Mutating a nanobody against an actinomycete helix-turn-helix protein

The target is a helix-turn-helix domain-containing protein from Actinomycetes.

Target sequence: MPADDHRVITRLEALLDERGMTLAALADATGVTVVNLSVLKNNRAKAIRFSTLTAICDALACEPGDVLVLG

Starting nanobody, numbered sequentially along the chain: QVQLQESGGGSVQAGGSLTLSCAASGYTYSIRLAGWFRQAPGKENEGVAAITTRAGVTTYADSVKGRFTISRDNAKDTVYLRMNSLKPEDTAIYYCASARKGPFLPPSMDYWGQGTQVTVSS

Predicted starting complex, target first:
């Protein structure tokens, strides 16, 4: 199967809403660009670096399994 | 396995300042969220301020924005709440709380302190 054929989706939008945090605030907290976070939030990412995932989880006070699920 | 100890509460005149401390001990490396709730007589428990322990992201209740500042000394596993321009409506028991993860709401907290009284006289 091609590496890009996957069913991983993010709950990033839901987490941002639950935490009352904007995408811009998350970008500031993580050092990840708003563009890259938007790609992830809108389920257009093909991959995520573990360092990016860690930074998101530290900023949102959550676990990787709260961010990534299977659709 | 985590214990939280508040200190710094007391009585002060309106317009005054206090700083609360919350020292954590025990097995704390998995704690990602810490902060303060308060409960005034006859009122619901409300979130006051929270900080994410690794990223340092802070949030505040609208009623305290601009007057209260939350901070953390990671080396001491201690969270502080600096309260300036205190008002009589800030009178409450203040509880330190922490959790492995959010949101910052009472049901999501894993550990609680015993509370410290803050009384603001007009």
């Amino acid at each position: 199967m091609p590496a890009d054929d996957h069913r991983v989706i993010t709950r990033l939008e839901a987490l941002l809403d639950e935490r009352g945090m904007t995408l811009a605030a998350l970008a500031d907290a993580t050092g990840v660009t708003v563009v890259n976070l938007s790609v992830l939030k809108n389920n257009r990412a093909k991959a995520i670096r573990f360092s990016t995932l860690t930074a998101i989880c530290d900023a949102l006070a959550c676990e990787p399994g709260d961010v990534l699920v299977l659709g | 396995q985590v214990q939280l100890q508040e200190s710094g509460g007391g009585s002060v005149q309106a317009g005054g300042s206090l700083t609360l401390s919350c020292a954590a001990s025990g097995y704390t490396y998995s704690i990602r969220l810490a902060g303060w709730f308060r409960q005034a007589p006859g009122k619901e428990n409300e979130g006051v301020a929270a900080i994410t322990t690794r990223a340092g992201v802070t949030t505040y209740a609208d009623s305290v924005k601009g007057r209260f500042t939350i901070s953390r000394d990671n080396a001491k596993d201690t969270v502080y709440l600096r309260m300036n321009s205190l008002k009589p409506e800030d009178t409450a028991i203040y509880y330190c709380a922490s959790a492995r993860k959010g949101p910052f709401l009472p049901p999501s907290m894993d550990y609680w302190g015993q509370g410290t009284q803050v009384t603001v006289s007009s």

Nothing here is measured: all structures and all effects on binding are a model's predictions.

The first mutant carries p.Arg32Asn in CDR1 with p.Lys101Trp and p.Pro103Glu in CDR3, and the modelled interface deteriorates sharply. In the starting template, Arg32 and Lys101 form salt bridges with the target's Glu63 and Asp66, respectively, and Pro103 rests against its Arg19. The mutant cannot be placed reliably on the target. Removing two positive charges and adding a negative one plausibly suits this acidic patch poorly.

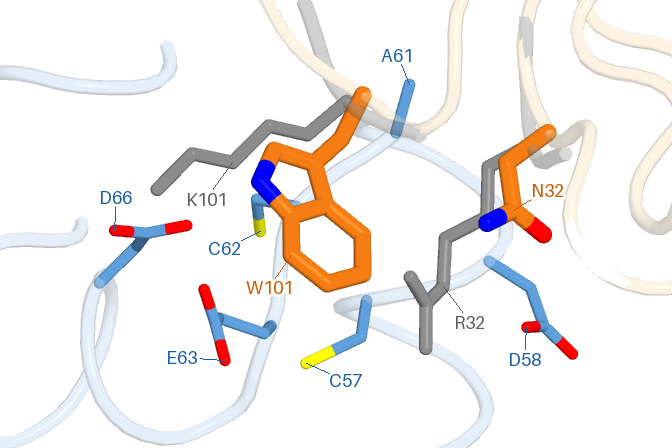
The sites of p.Lys101Trp and p.Arg32Asn near target Ala61, Glu63 and Asp66, with old side chains gray, new ones orange and target residues blue. Dashes in these pictures mark polar contacts in a single prediction; the description keeps to bonds found in a majority of the models.

Combining p.Arg54Lys and p.Val57Lys in CDR2 with p.Gly102Ala in CDR3 is predicted to weaken binding greatly. In the template, Arg54 lies against target Asp58, Val57 touches target Ala59, and Gly102 shares a backbone hydrogen bond with target Ala61. No dependable pose emerges. Lysine may be a poor replacement for valine at a nonpolar contact, though any of the three mutations could be responsible.

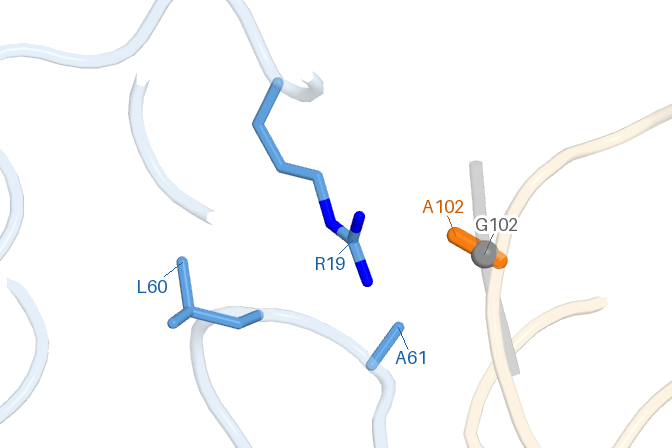
The site of p.Gly102Ala with target Arg19, Leu60 and Ala61.

With p.Thr52Asn in CDR2, p.Lys101Met and p.Gly102Asp, the modelled interface deteriorates badly. The template's Thr52 only grazes target Asp58, Ala59 and Ala61. The mutant's position is uncertain, but its CDR3 trades a positive charge for a negative one close to the target's Glu63 and Asp66, which could cause repulsion.

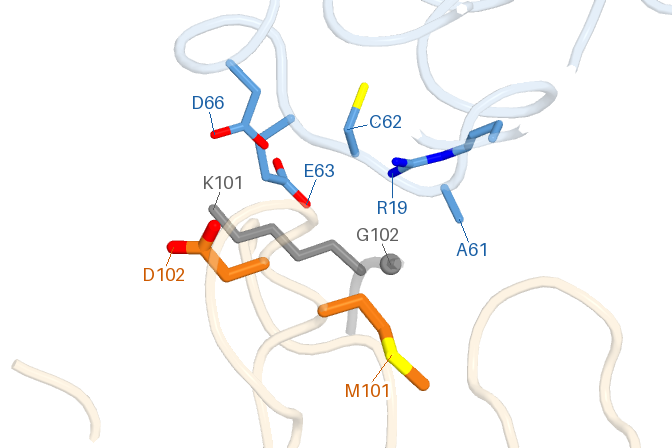
The sites of p.Lys101Met and p.Gly102Asp with target Arg19, Ala61, Glu63 and Asp66.

On its own, p.Thr52Ile is predicted to weaken binding considerably. Isoleucine sits against target Ala59 and Ala61 more fully than threonine does, but its neighbours pay for this: the binder's Leu33, Ala55 and Val57 lose contacts with target Ala61, Asp58 and Ala59, respectively. The larger side chain seems to prop the two surfaces apart.

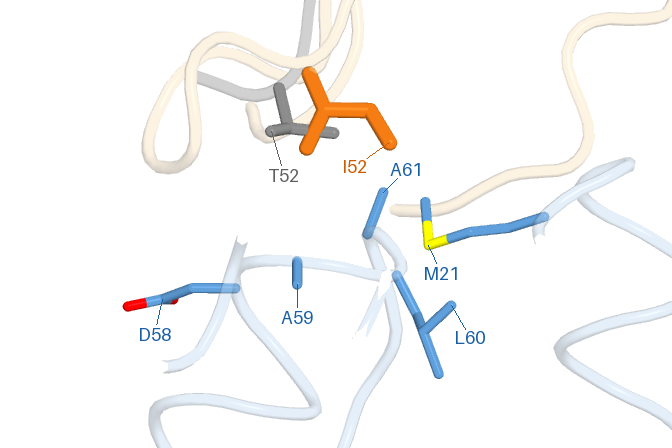
The site of p.Thr52Ile with target Asp58, Ala59 and Ala61.

A mutant with p.Arg54His, p.Lys101His and p.Pro103Trp shows a steep deterioration of the modelled interface. It has no trustworthy pose, so its new contacts are unknown. Histidine is shorter than arginine or lysine and mostly neutral, so it may not reproduce their contacts with target Asp58 and Asp66. Tryptophan also replaces a compact, loop-stiffening proline beside target Arg19.

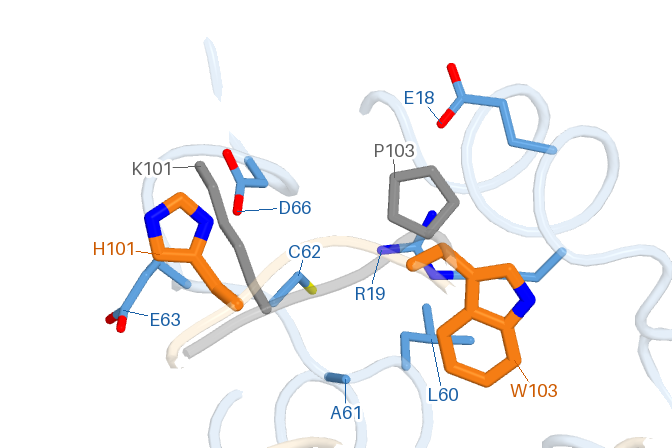
The sites of p.Lys101His and p.Pro103Trp with target Arg19, Glu63 and Asp66.

The mutation p.Ala99Gly in CDR3 leaves the modelled interface essentially unchanged. Neither alanine nor glycine makes lasting contact with the target, so the missing methyl group appears to matter little. The starting design remains the template.

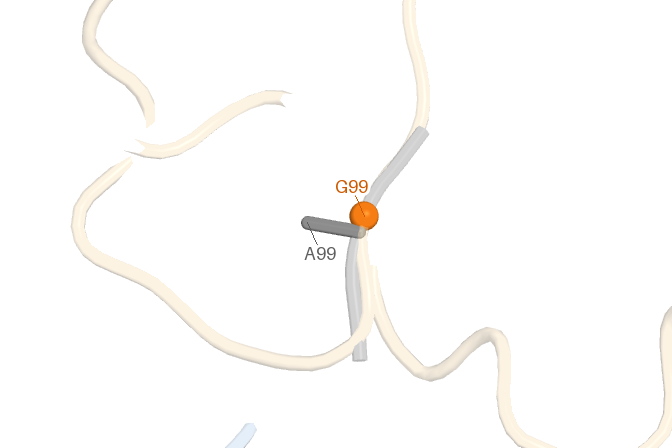
The site of p.Ala99Gly, with no target residue near enough to draw.

Together, p.Arg32Lys, p.Lys101Asn and p.Gly102Trp are predicted to strengthen binding. Lys32 keeps the salt bridge with target Glu63 and the contact with Ala61, and also reaches Cys62. Asn101 gives up the salt bridge to target Asp66 and instead settles against the target's Ala61–Glu63 loop, hydrogen bonding to the Cys62 backbone and to Glu63. A short amide, able to both donate and accept hydrogen bonds, suits such a loop edge. Trp102 retains the backbone bond to target Ala61 and adds contact with target Arg19, whose long side chain offers a surface for an aromatic ring. The gain belongs to the three as a set, and this mutant becomes the template.

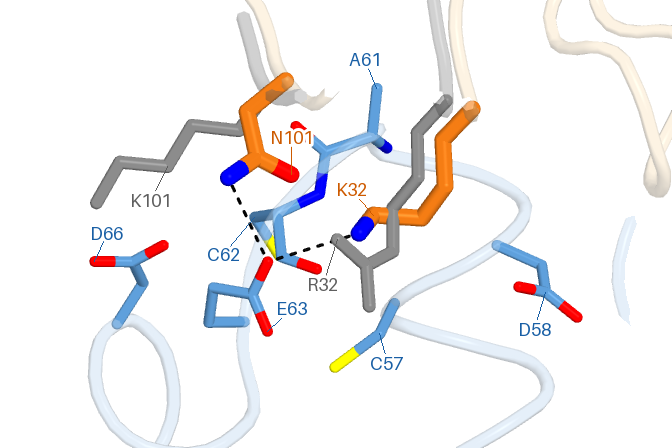
The sites of p.Arg32Lys and p.Lys101Asn with target Ala61, Cys62, Glu63 and Asp66.

When p.Val57Trp is added, the modelled interface improves. Valine touches target Met21 and Ala59, whereas tryptophan spans Met21 and Arg19, its broad ring a good match for their long, flexible side chains. The binder's Thr52 now takes up contact with target Ala59 and hydrogen bonds to its backbone, suggesting that CDR2 seats more snugly. This mutant is the new template.

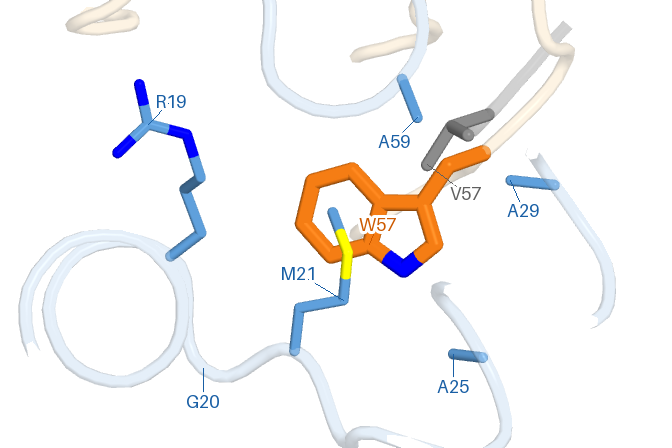
The site of p.Val57Trp with target Arg19, Met21 and Ala59.

The set p.Lys32Arg, p.Thr52Pro and p.Arg100Ile is predicted to weaken binding severely. The model finds no convincing placement. Proline lacks the hydroxyl and backbone NH with which Thr52 could bond to target Ala59, and isoleucine cannot replace the salt bridge from CDR3's Arg100 to target Glu63. Arginine at 32 pairs with Glu63 in the starting design, so it seems the least likely cause.

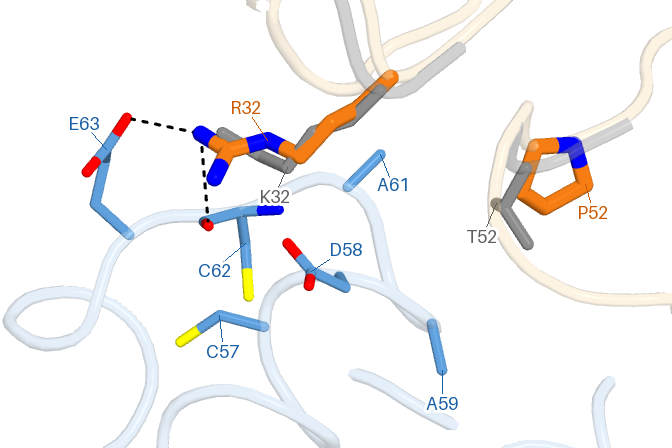
The sites of p.Lys32Arg and p.Thr52Pro with target Ala59, Ala61, Cys62 and Glu63.

After p.Arg54Tyr, p.Ala55Ser and p.Arg100Thr, the modelled interface deteriorates markedly. The template's Arg54 lies on target Asp58, and Ala55 nestles against target Ala29, Asp58 and Ala59. The mutant's pose is unresolved. It loses two arginines that face acidic residues and puts a hydroxyl into a largely nonpolar spot, and either change might contribute.

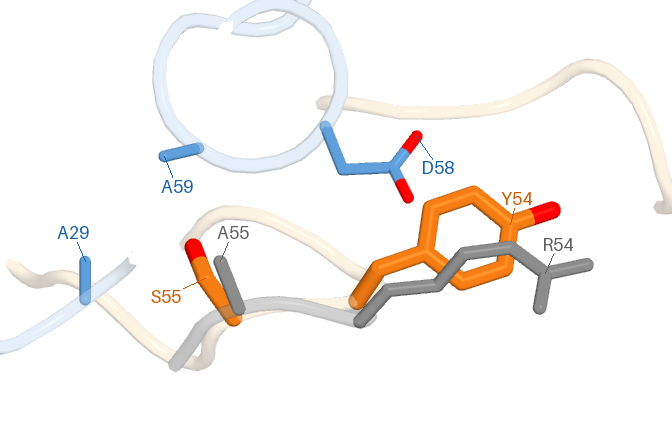
The sites of p.Ala55Ser and p.Arg54Tyr with target Ala29, Asp58 and Ala59.

For p.Ala55Gly and p.Thr59Leu in CDR2 plus p.Arg100Trp, the predicted result is much weaker binding. Without a methyl group, Gly55 only skims target Ala29, Asp58 and Ala59. Trp100 loses the salt bridge to target Glu63 and finds no stable contact in return. Binder position 59 has no consistent contact as either threonine or leucine, so the other two mutations are the likelier causes.

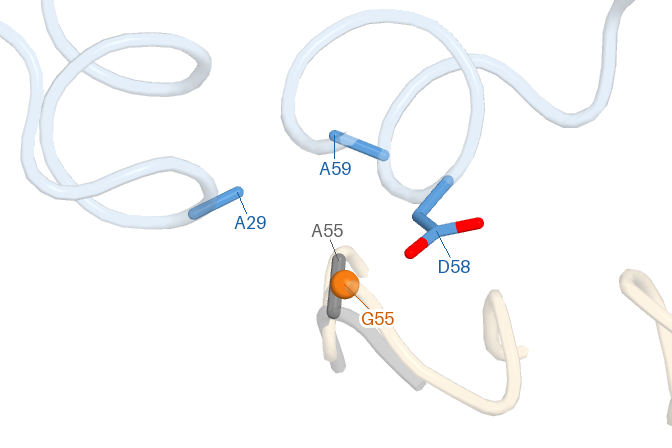
The site of p.Ala55Gly with target Ala29, Asp58 and Ala59.

Introducing p.Thr52Ser, p.Arg100Ile and p.Asn101Asp makes the modelled interface deteriorate drastically. No reliable binding geometry is found. Serine keeps a hydroxyl but has less surface to offer target Ala59. In CDR3, the positive partner of target Glu63 disappears while a hydrogen-bonding amide beside it becomes a carboxylate, probably turning attraction into repulsion.

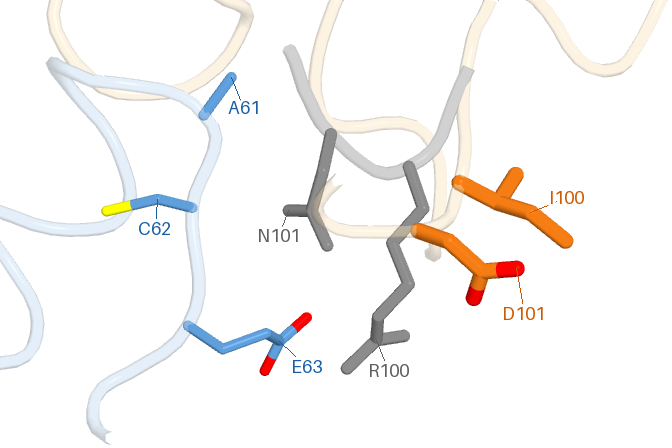
The sites of p.Asn101Asp and p.Arg100Ile, overlaid on the template's pose, with target Ala61, Cys62 and Glu63.

The reversions p.Trp57Val, p.Asn101Lys and p.Trp102Gly are predicted to weaken binding substantially. Val57 retreats to target Ala59, Lys101 returns to target Asp66, and Gly102 bonds to target Ala61 and Arg19 through its backbone. The binder's Thr52 loses its hold on target Ala59, and Lys32 switches its salt bridge from target Glu63 to Asp58. Regained contacts from the binder's Leu33 and Pro103 do not compensate. This mutant differs from the start only by Lys32, so that residue alone cannot deliver the template's interface.

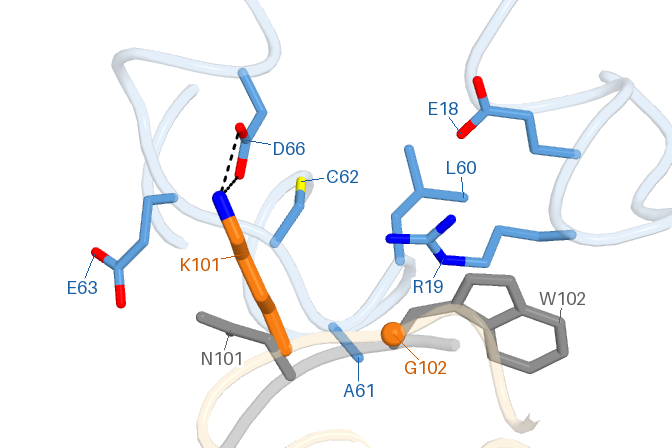
The sites of p.Asn101Lys and p.Trp102Gly with target Arg19, Ala61, Glu63 and Asp66.

Reverting a different trio, p.Lys32Arg, p.Trp57Val and p.Trp102Gly, brings a large deterioration in the modelled interface. Arg32 still pairs with target Glu63 and also bonds to the Cys62 backbone. However, both tryptophan contacts with target Arg19 vanish, with the binder's Pro103 resting there instead, and Thr52 again lets go of target Ala59. Asn101, the only remaining difference from the start, is also insufficient alone, which points to a role for the aromatic rings.

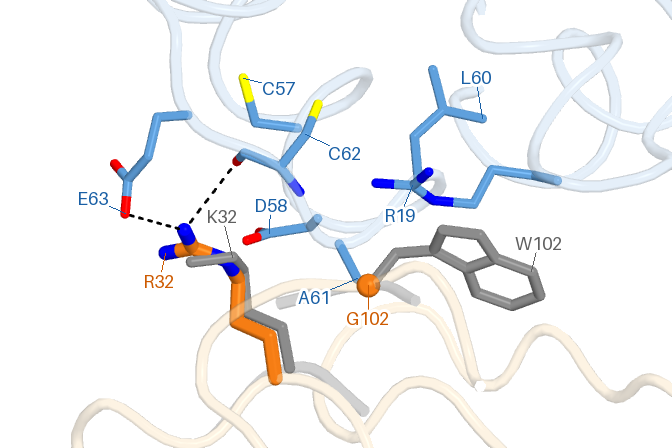
The sites of p.Lys32Arg and p.Trp102Gly with target Arg19, Ala61, Cys62 and Glu63.

A mutant bearing p.Lys32Gln, p.Leu33Ser and p.Trp102Ser is predicted to bind far more weakly. The model cannot settle on a pose. Glutamine has no charge to pair with target Glu63, and serine at 102 offers little surface to target Arg19. The template's Leu33, in CDR1, merely brushes target Ala61, so its direct contact is probably the smallest loss.

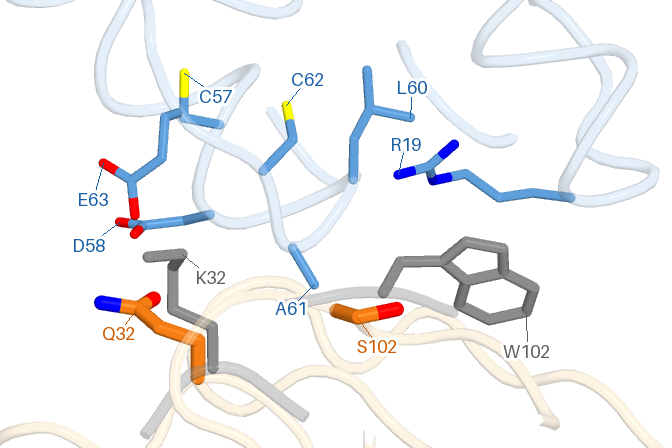
The sites of p.Lys32Gln and p.Trp102Ser, overlaid on the template's pose, with target Arg19, Ala61 and Glu63.

With p.Trp57Arg, p.Arg100Tyr and p.Trp102Gln, the modelled interface deteriorates heavily. Its geometry is too uncertain to assign contacts. Both rings that lie on target Arg19 are removed, one in favor of a like charge that may repel it, and tyrosine cannot form the salt bridge to target Glu63.

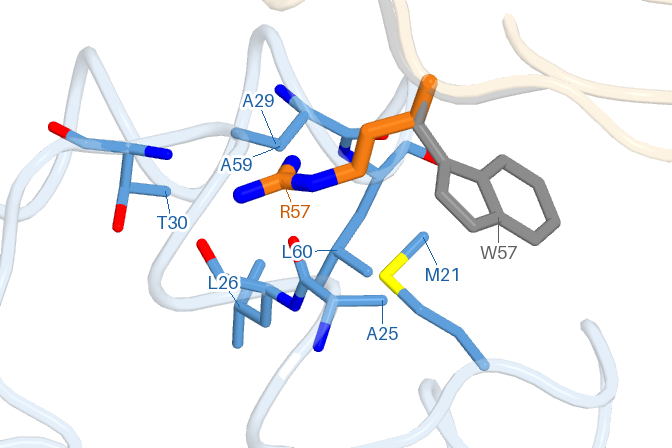
The site of p.Trp57Arg, overlaid on the template's pose, with target Met21, Ala25, Ala29 and Ala59.

The single mutation p.Trp57Glu is predicted to weaken binding dramatically. Glutamate might in principle pair with target Arg19, yet no credible pose results. Since valine supports a pose here and tryptophan improves on it, the site around target Met21 appears to need nonpolar surface more than a complementary charge.

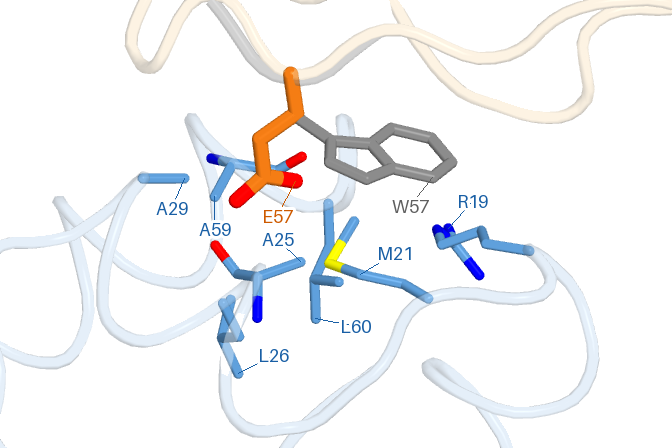
The site of p.Trp57Glu, overlaid on the template's pose, with target Arg19, Met21 and Ala59.

The best design overall carries p.Arg32Lys, p.Val57Trp, p.Lys101Asn and p.Gly102Trp. Its interface is modelled with confidence, and it is predicted to bind much more strongly than the starting nanobody.

Final sequence: QVQLQESGGGSVQAGGSLTLSCAASGYTYSIKLAGWFRQAPGKENEGVAAITTRAGWTTYADSVKGRFTISRDNAKDTVYLRMNSLKPEDTAIYYCASARNWPFLPPSMDYWGQGTQVTVSS

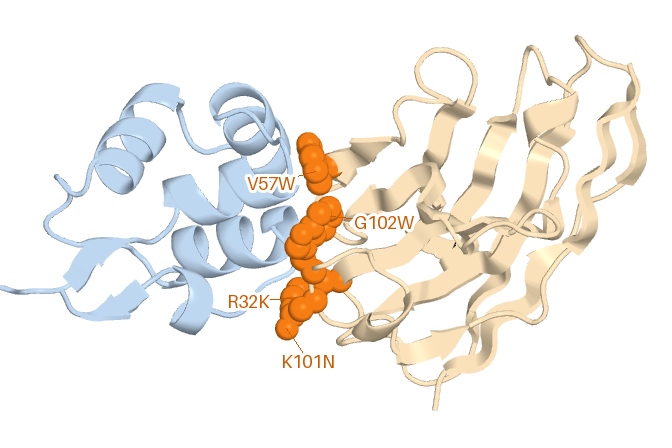
The whole final complex, with the target pale blue, the binder pale orange and side chains that differ from the start as orange spheres.

The predictions favor a binder that grips the target's Ala61–Glu63 loop with polar groups and covers its Arg19 and Met21 with aromatic ones. At the loop, binder positions 32 and 100 supply positive charges for Glu63, and a neutral amide at 101 supplies hydrogen bonds, making the salt bridge to target Asp66 dispensable. Tryptophan at 102 joins a backbone bond to target Ala61 with contact on Arg19. Tryptophan at 57 covers target Arg19 and Met21, and is the only gain traced to a single mutation.

Around the target's Asp58 and Ala59, the predictions favor keeping the binder's small Thr52 and Ala55 for a close fit, with Arg54 alongside. The clearest things to avoid are isoleucine at binder position 52 and glutamate at 57. The models also argue against positive charge at 57, acidic residues at 101 to 103, and loss of the positive charge at 32 or 100, although these warnings rest on mutants with several changes at once.